# Side-chain variants of a minibinder against a ferritin/DPS domain-containing protein

The binder covers a largely helical surface of its target, a ferritin/DPS domain-containing protein, together with an adjoining loop. Charged and polar side chains lie there alongside valines, glycines and a tyrosine.

Target sequence: MKYGKTKEVLNQLVADLSQLAMVVHQTHWYMRGTNFLKLHPLMDEWMDDLNDQLDEISERLITLDGSPYSTLTEMAEQTGISDEKGSFAKTTPERLAILAKDYRYLAGVYQHGIEVSDVEKDFSTQDIFIGFKTATEKRLWMIQAELNSAPEID

Starting 69-residue minibinder: MKEVIEKLKEALSKIPEPGSLDAFHVRRAIQYAEAGSATRQLLRKAAVALKNQGFKKSDYSEVRAAIAQ

All structures and binding effects here are computed and await experimental testing. Each variant is built on and compared with the incumbent, the best design so far.

## Y32F

Binder Tyr32, in helix 2, rests against target Lys101 and Tyr105 and hydrogen-bonds to the Tyr105 backbone. Phenylalanine is predicted to improve binding greatly, and the variant becomes the incumbent. The ring retains both packing partners without the hydrogen bond, suggesting that the hydroxyl costs more to strip of water than its bond repays.

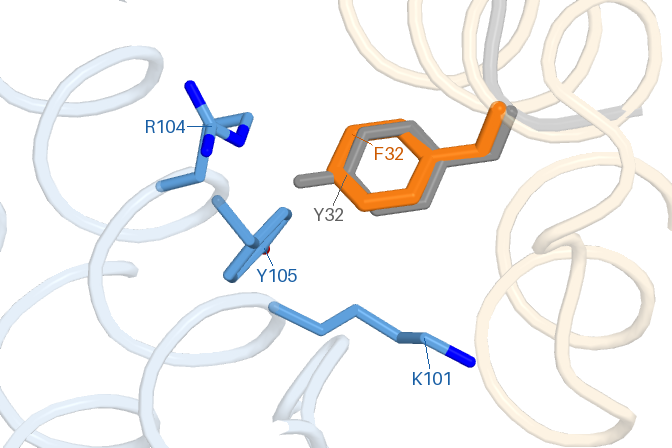
Y32F near target Lys101, Arg104 and Tyr105, with the old side chain gray, the new one orange and target residues blue. In every panel, a dashed line is a polar contact in that particular model; the text goes by what most predictions agree on, which may be fewer bonds.

## P18L/G19A/L42S

In a binder loop, Pro18 grazes target His112 and Gly19 makes a backbone hydrogen bond to it. Binder Leu42, in helix 3, lies against target Gly80 and Tyr105. The variant is strongly disfavored by the calculation and is dropped. No reliable bound arrangement emerges. Lost leucine packing or an altered loop could be responsible, but the changes cannot be separated.

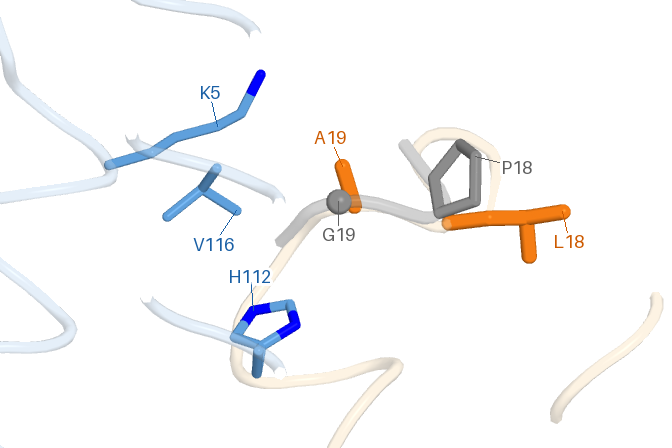
G19A and P18L with target Lys5, His112 and Val116.

## L42W

Tryptophan replaces binder Leu42 against target Gly80 and Tyr105. This variant is expected to be a far weaker binder, so leucine stays. The binder cannot be placed with confidence, perhaps because the indole is too bulky for this space.

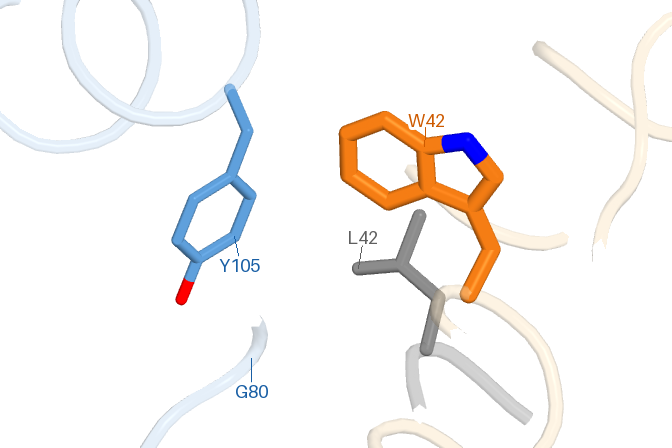
L42W with target Gly80 and Tyr105.

## G19L

Binder Gly19, which meets target His112 through a backbone hydrogen bond, becomes leucine. The variant is superior by the score and takes over as incumbent. Leu19 preserves that bond and reaches target Lys5, Val116 and Val119, although binder Arg28 loses its packing against target Tyr105. Covering the nonpolar valines probably supplies the gain.

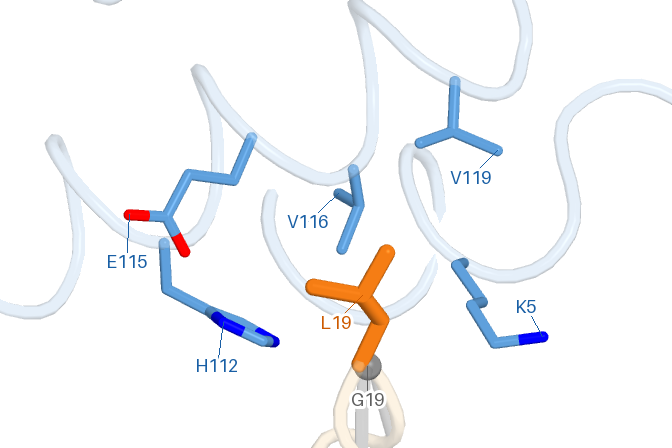
G19L with target Lys5, His112, Glu115, Val116 and Val119.

## S20P/F24Y/R44E

Binder loop residue Ser20 brushes target Lys5 and His112, while Phe24 in helix 2 covers target Gly108, Val109 and His112. Binder Arg44, in helix 3, hydrogen-bonds to the backbone of target Glu77. The combination underperforms severely in silico and is discarded. It yields no dependable complex. Loop strain, a buried hydroxyl or repulsion between glutamates could each contribute.

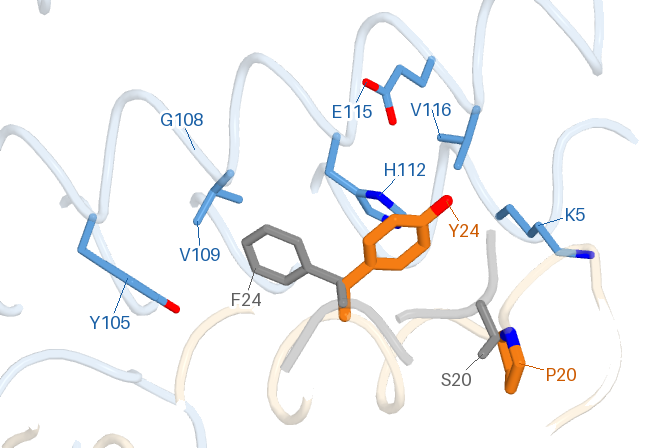
F24Y and S20P, overlaid on the incumbent's pose, near target Lys5, Gly108, Val109 and His112.

## K45R

Binder Lys45, in helix 3, lies along target Gln78 and Thr79 and hydrogen-bonds to the side chain and backbone of Gln78. Arginine is favored by the calculation and is carried forward. It keeps these contacts and adds a hydrogen bond to target Gln12, so its branched guanidinium group may bridge the glutamines more readily. Other contacts also shift: binder His25 gains a bond to target Gln12, while binder Gln41 loses its bonds to the target backbone.

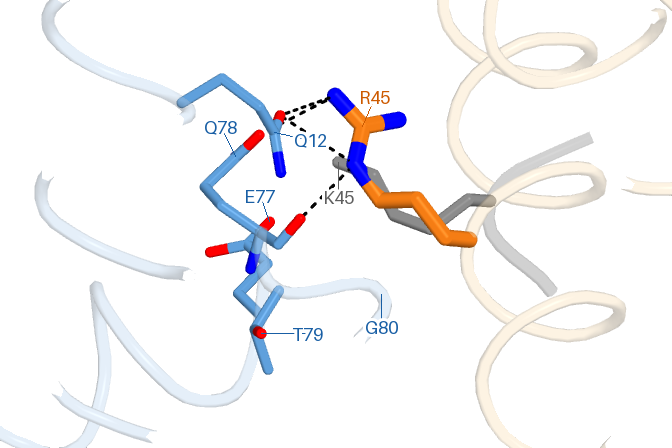
K45R with target Gln12, Gln78 and Thr79.

## E17R

Binder loop residue Glu17 forms a salt bridge with target Lys5. Changing it to arginine is predicted to impair binding, and glutamate is retained. Arg17 puts a positive charge close to the lysine, probably turning attraction into repulsion.

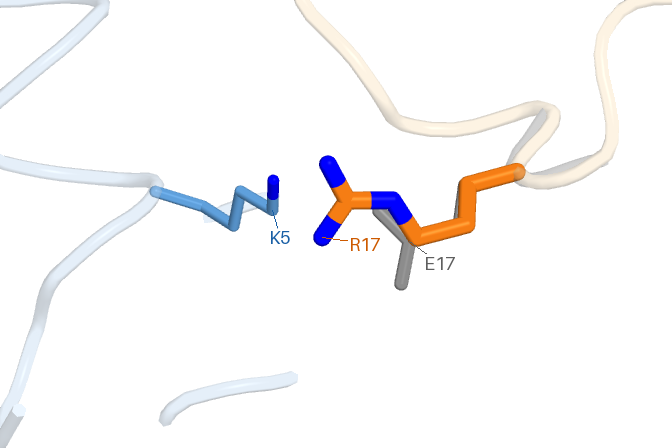
E17R with target Lys5.

## K7E/R28I/S37L

Binder Lys7, in helix 1, has no persistent target contact, and loop residue Ser37 only skims target Lys101. Binder Arg28, in helix 2, hydrogen-bonds to the backbone of target Arg104 and pairs with target Asp154. The variant outperforms the incumbent in silico, and all three changes are kept.

Ile28 trades those polar contacts for packing against target Tyr105, Leu37 lightly touches target Lys101 and Arg104, and Glu7 remains unengaged. Binder Phe32 and Thr39 also settle against target Lys101. Better nonpolar coverage around Tyr105 is a plausible cause, though no single change can be credited.

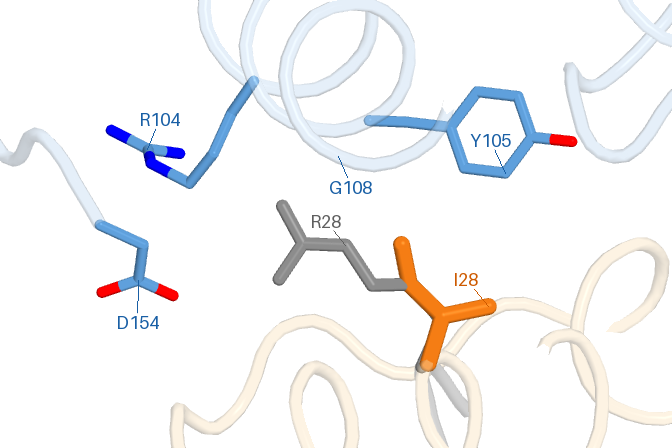
R28I with target Arg104, Tyr105, Gly108 and Asp154.

## L19N

Asparagine replaces binder Leu19, whose side chain touches target Lys5, Val116 and Val119. The result is inferior by the score and is set aside. Asn19 keeps the Lys5 contact and the backbone bond to target His112 but leaves both valines. Because the two side chains are similar in size, nonpolar character appears to matter.

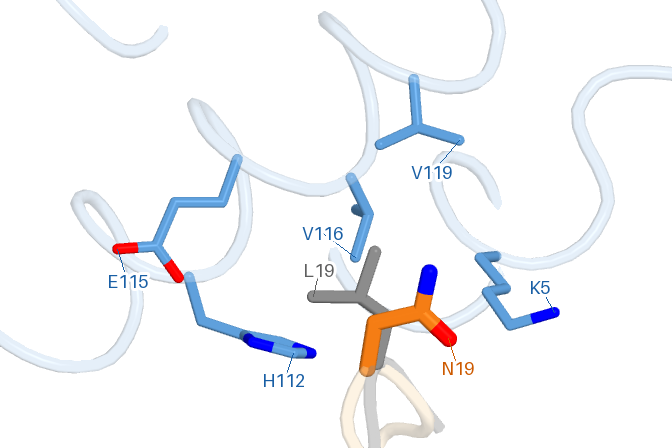
L19N with target Lys5, His112, Val116 and Val119.

## R27T

Binder Arg27, in helix 2, makes only glancing contact with target His112. With threonine, predicted binding is essentially unchanged, and the incumbent stands. Thr27 has no steady partner on the target, suggesting that this position contributes little.

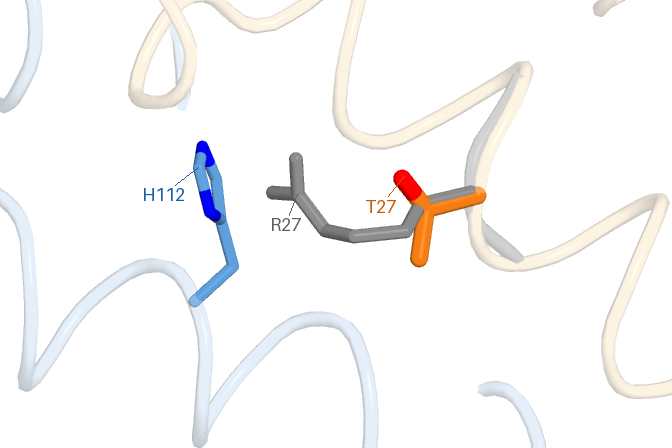
R27T with target His112.

## L21Q/L42I/R45K

Binder Leu21, in helix 2, lies across target Glu8 and Gln12. Binder Leu42 meets target Gly80 and Tyr105, and Arg45 bonds to target Gln12 and Gln78. The calculation disfavors this variant, which is not kept. Gln21 touches Glu8 and bonds to its backbone, but Ile42 scarcely reaches its partners, and neither Gln21 nor Lys45 engages Gln12. The penalty may be spread over several looser contacts.

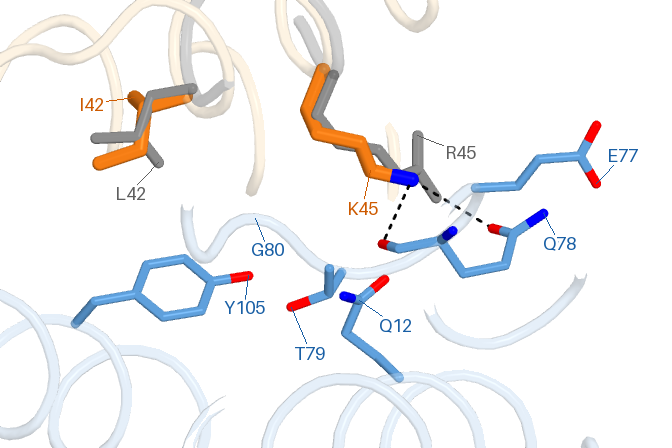
R45K and L42I with target Gln12, Gln78, Gly80 and Tyr105.

## L19K

Lysine takes the place of binder Leu19 against target Lys5, Val116 and Val119. The variant is expected to be a weaker binder, so leucine remains. Lys19 keeps the contacts with target Lys5 and His112 and gains a salt bridge to target Glu115, yet loses both valines. The charge pair apparently cannot make up for that nonpolar packing.

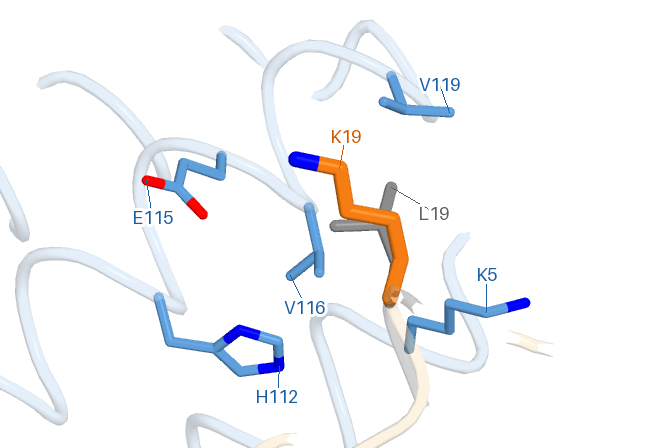
L19K with target Lys5, His112, Glu115, Val116 and Val119.

## S20L/L21S/R45K

Binder Ser20 grazes target Lys5 and His112, Leu21 covers target Glu8 and Gln12, and Arg45 links target Gln12 and Gln78. Together the changes are predicted to impair binding, and none is adopted. Leu20 stays peripheral, Ser21 exchanges packing for a hydrogen bond to Glu8, and Lys45 here reproduces the arginine's contacts. Binder Leu19 also loses its backbone bond to target His112. That loss and the reduced packing at position 21 are plausible causes, but neither is isolated.

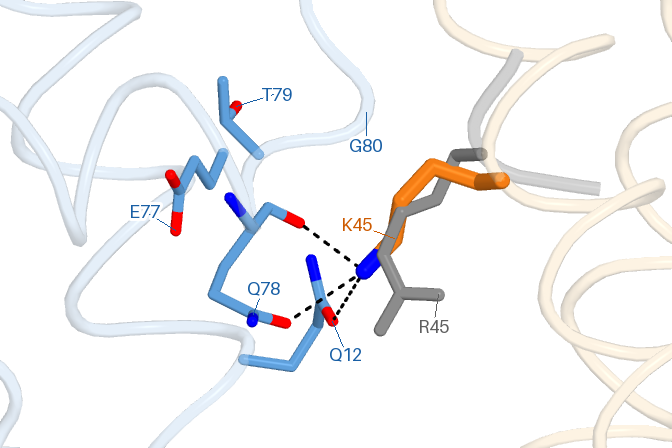
R45K with target Gln12, Gln78 and Thr79.

## L19V/L21A/L37E

Binder Leu19 contacts target Lys5, His112, Val116 and Val119, Leu21 rests on target Glu8 and Gln12, and Leu37 skirts target Lys101 and Arg104. The variant underperforms in silico, leaving the incumbent in place. Val19 retains only Val119, and Ala21 hardly reaches the target. Glu37 lies against Lys101 and forms a salt bridge with Arg104, but shortening the other two leucines seems to outweigh any benefit.

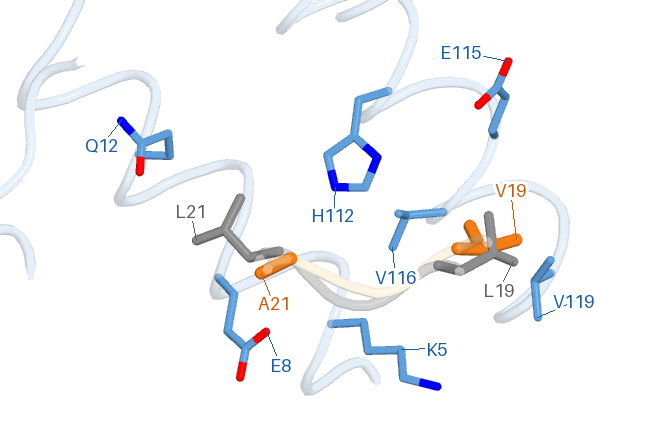
L19V and L21A with target Lys5, Glu8, Gln12, His112, Val116 and Val119.

## F24P

Proline replaces binder Phe24, whose ring spans target Gly108, Val109 and His112. The variant is far inferior by the score and is rejected. Pro24 touches only His112, and binder His25 and Arg45 lose their hydrogen bonds to target Gln12. The ring probably fills the space that glycine leaves on the target helix, and proline may also distort binder helix 2.

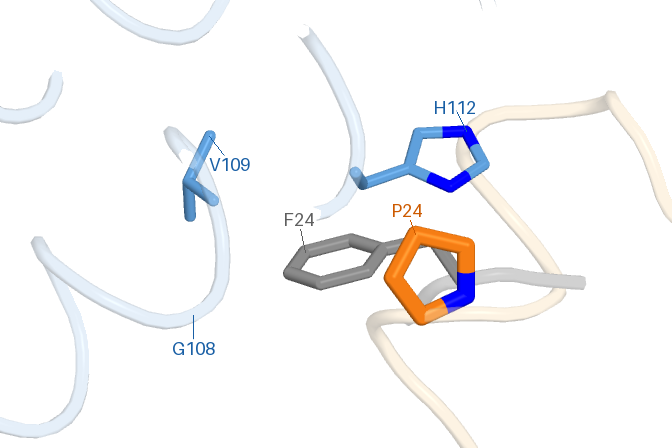
F24P with target Gly108, Val109 and His112.

## L42I

Binder Leu42, against target Gly80 and Tyr105, becomes its isomer isoleucine. The two designs are comparable by the score, and leucine is kept. Ile42 holds Tyr105 but not Gly80, while nearby contacts are both gained and lost. This tolerance suggests that L21Q/L42I/R45K suffers mainly from its other changes or from their combination.

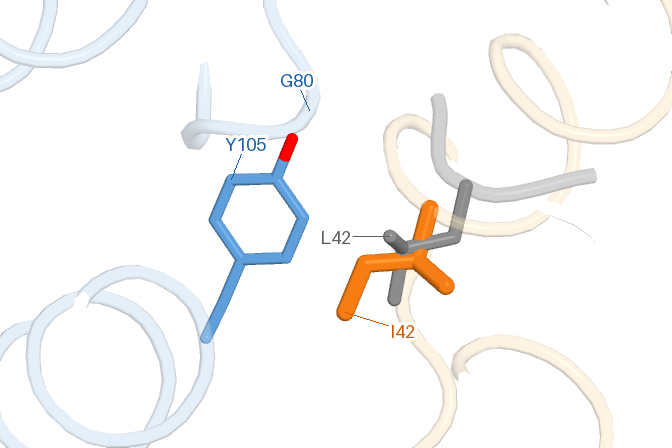
L42I with target Gly80 and Tyr105.

## E17R on the current incumbent

Binder Glu17, still paired with target Lys5, becomes arginine in a design that now carries K7E/R28I/S37L. The change is again disfavored by the calculation and is dropped. This time Arg17 makes no lasting target contact, so losing the salt bridge may be enough to explain both results, even without close repulsion.

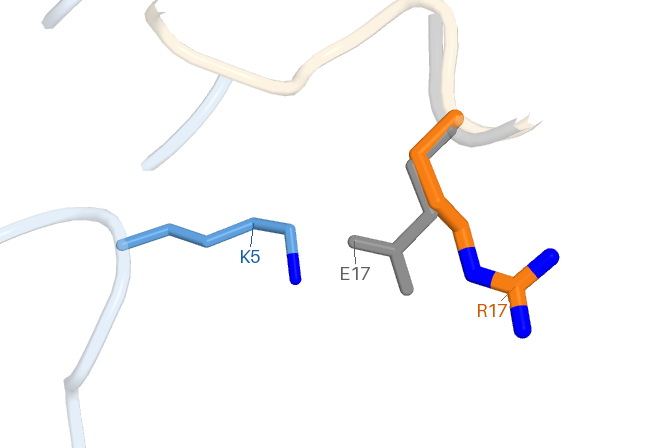
E17R beside target Lys5.

## L42Y

Tyrosine replaces binder Leu42 at target Gly80 and Tyr105. The variant is expected to be a weaker binder and is not retained. Tyr42 keeps both partners, reaches target Lys101 and hydrogen-bonds to its backbone, while binder Gln41 loses a bond to target Ala76. These contacts do not readily explain the result, although crowding would also fit the larger penalty for tryptophan.

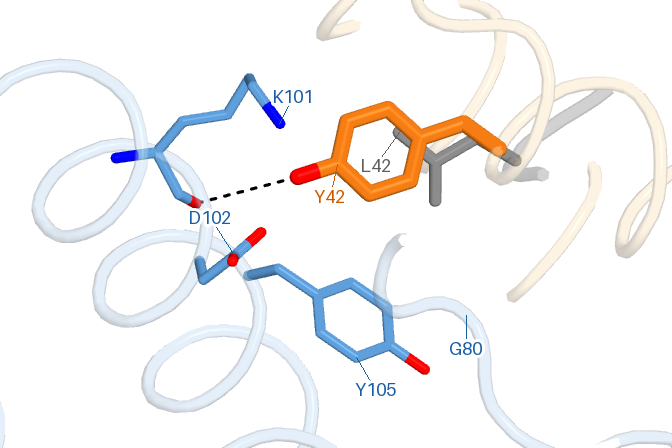
L42Y with target Gly80, Lys101, Asp102 and Tyr105.

## K7E/G19L/R28I/Y32F/S37L/K45R

The best design overall carries these six changes and is predicted to bind far better than the start, with a confidently modelled interface.

Final sequence: MKEVIEELKEALSKIPEPLSLDAFHVRIAIQFAEAGLATRQLLRRAAVALKNQGFKKSDYSEVRAAIAQ

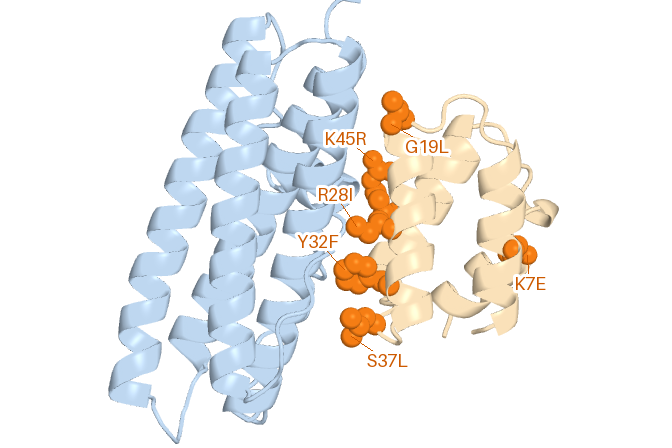
The final complex, with the target pale blue, the binder pale orange and side chains that differ from the start as orange spheres.

## What this target wants from a binder

The predictions favor a nonpolar center. Binder Phe24 covers target Gly108, Val109 and His112, while Phe32 and a leucine or isoleucine at binder position 42 meet target Tyr105. Binder Ile28 joins them, though it is tested only in combination. Leucine is preferred at binder position 19, over target Val116 and Val119, and probably at 21, where the evidence again comes from combined changes.

Around this center, the calculation favors binder Glu17 opposite target Lys5 and binder Arg45 between target Gln12 and Gln78. Binder His25, Gln41 and Arg44 add modelled hydrogen bonds whose individual value is untested, whereas position 27 appears tolerant.

The predictions argue against tyrosine at binder position 32, bulky aromatics at 42, polar side chains at 19, positive charge at 17 and proline at 24. An added hydrogen bond or salt bridge is generally not favored when it comes at the expense of well-fitted nonpolar packing.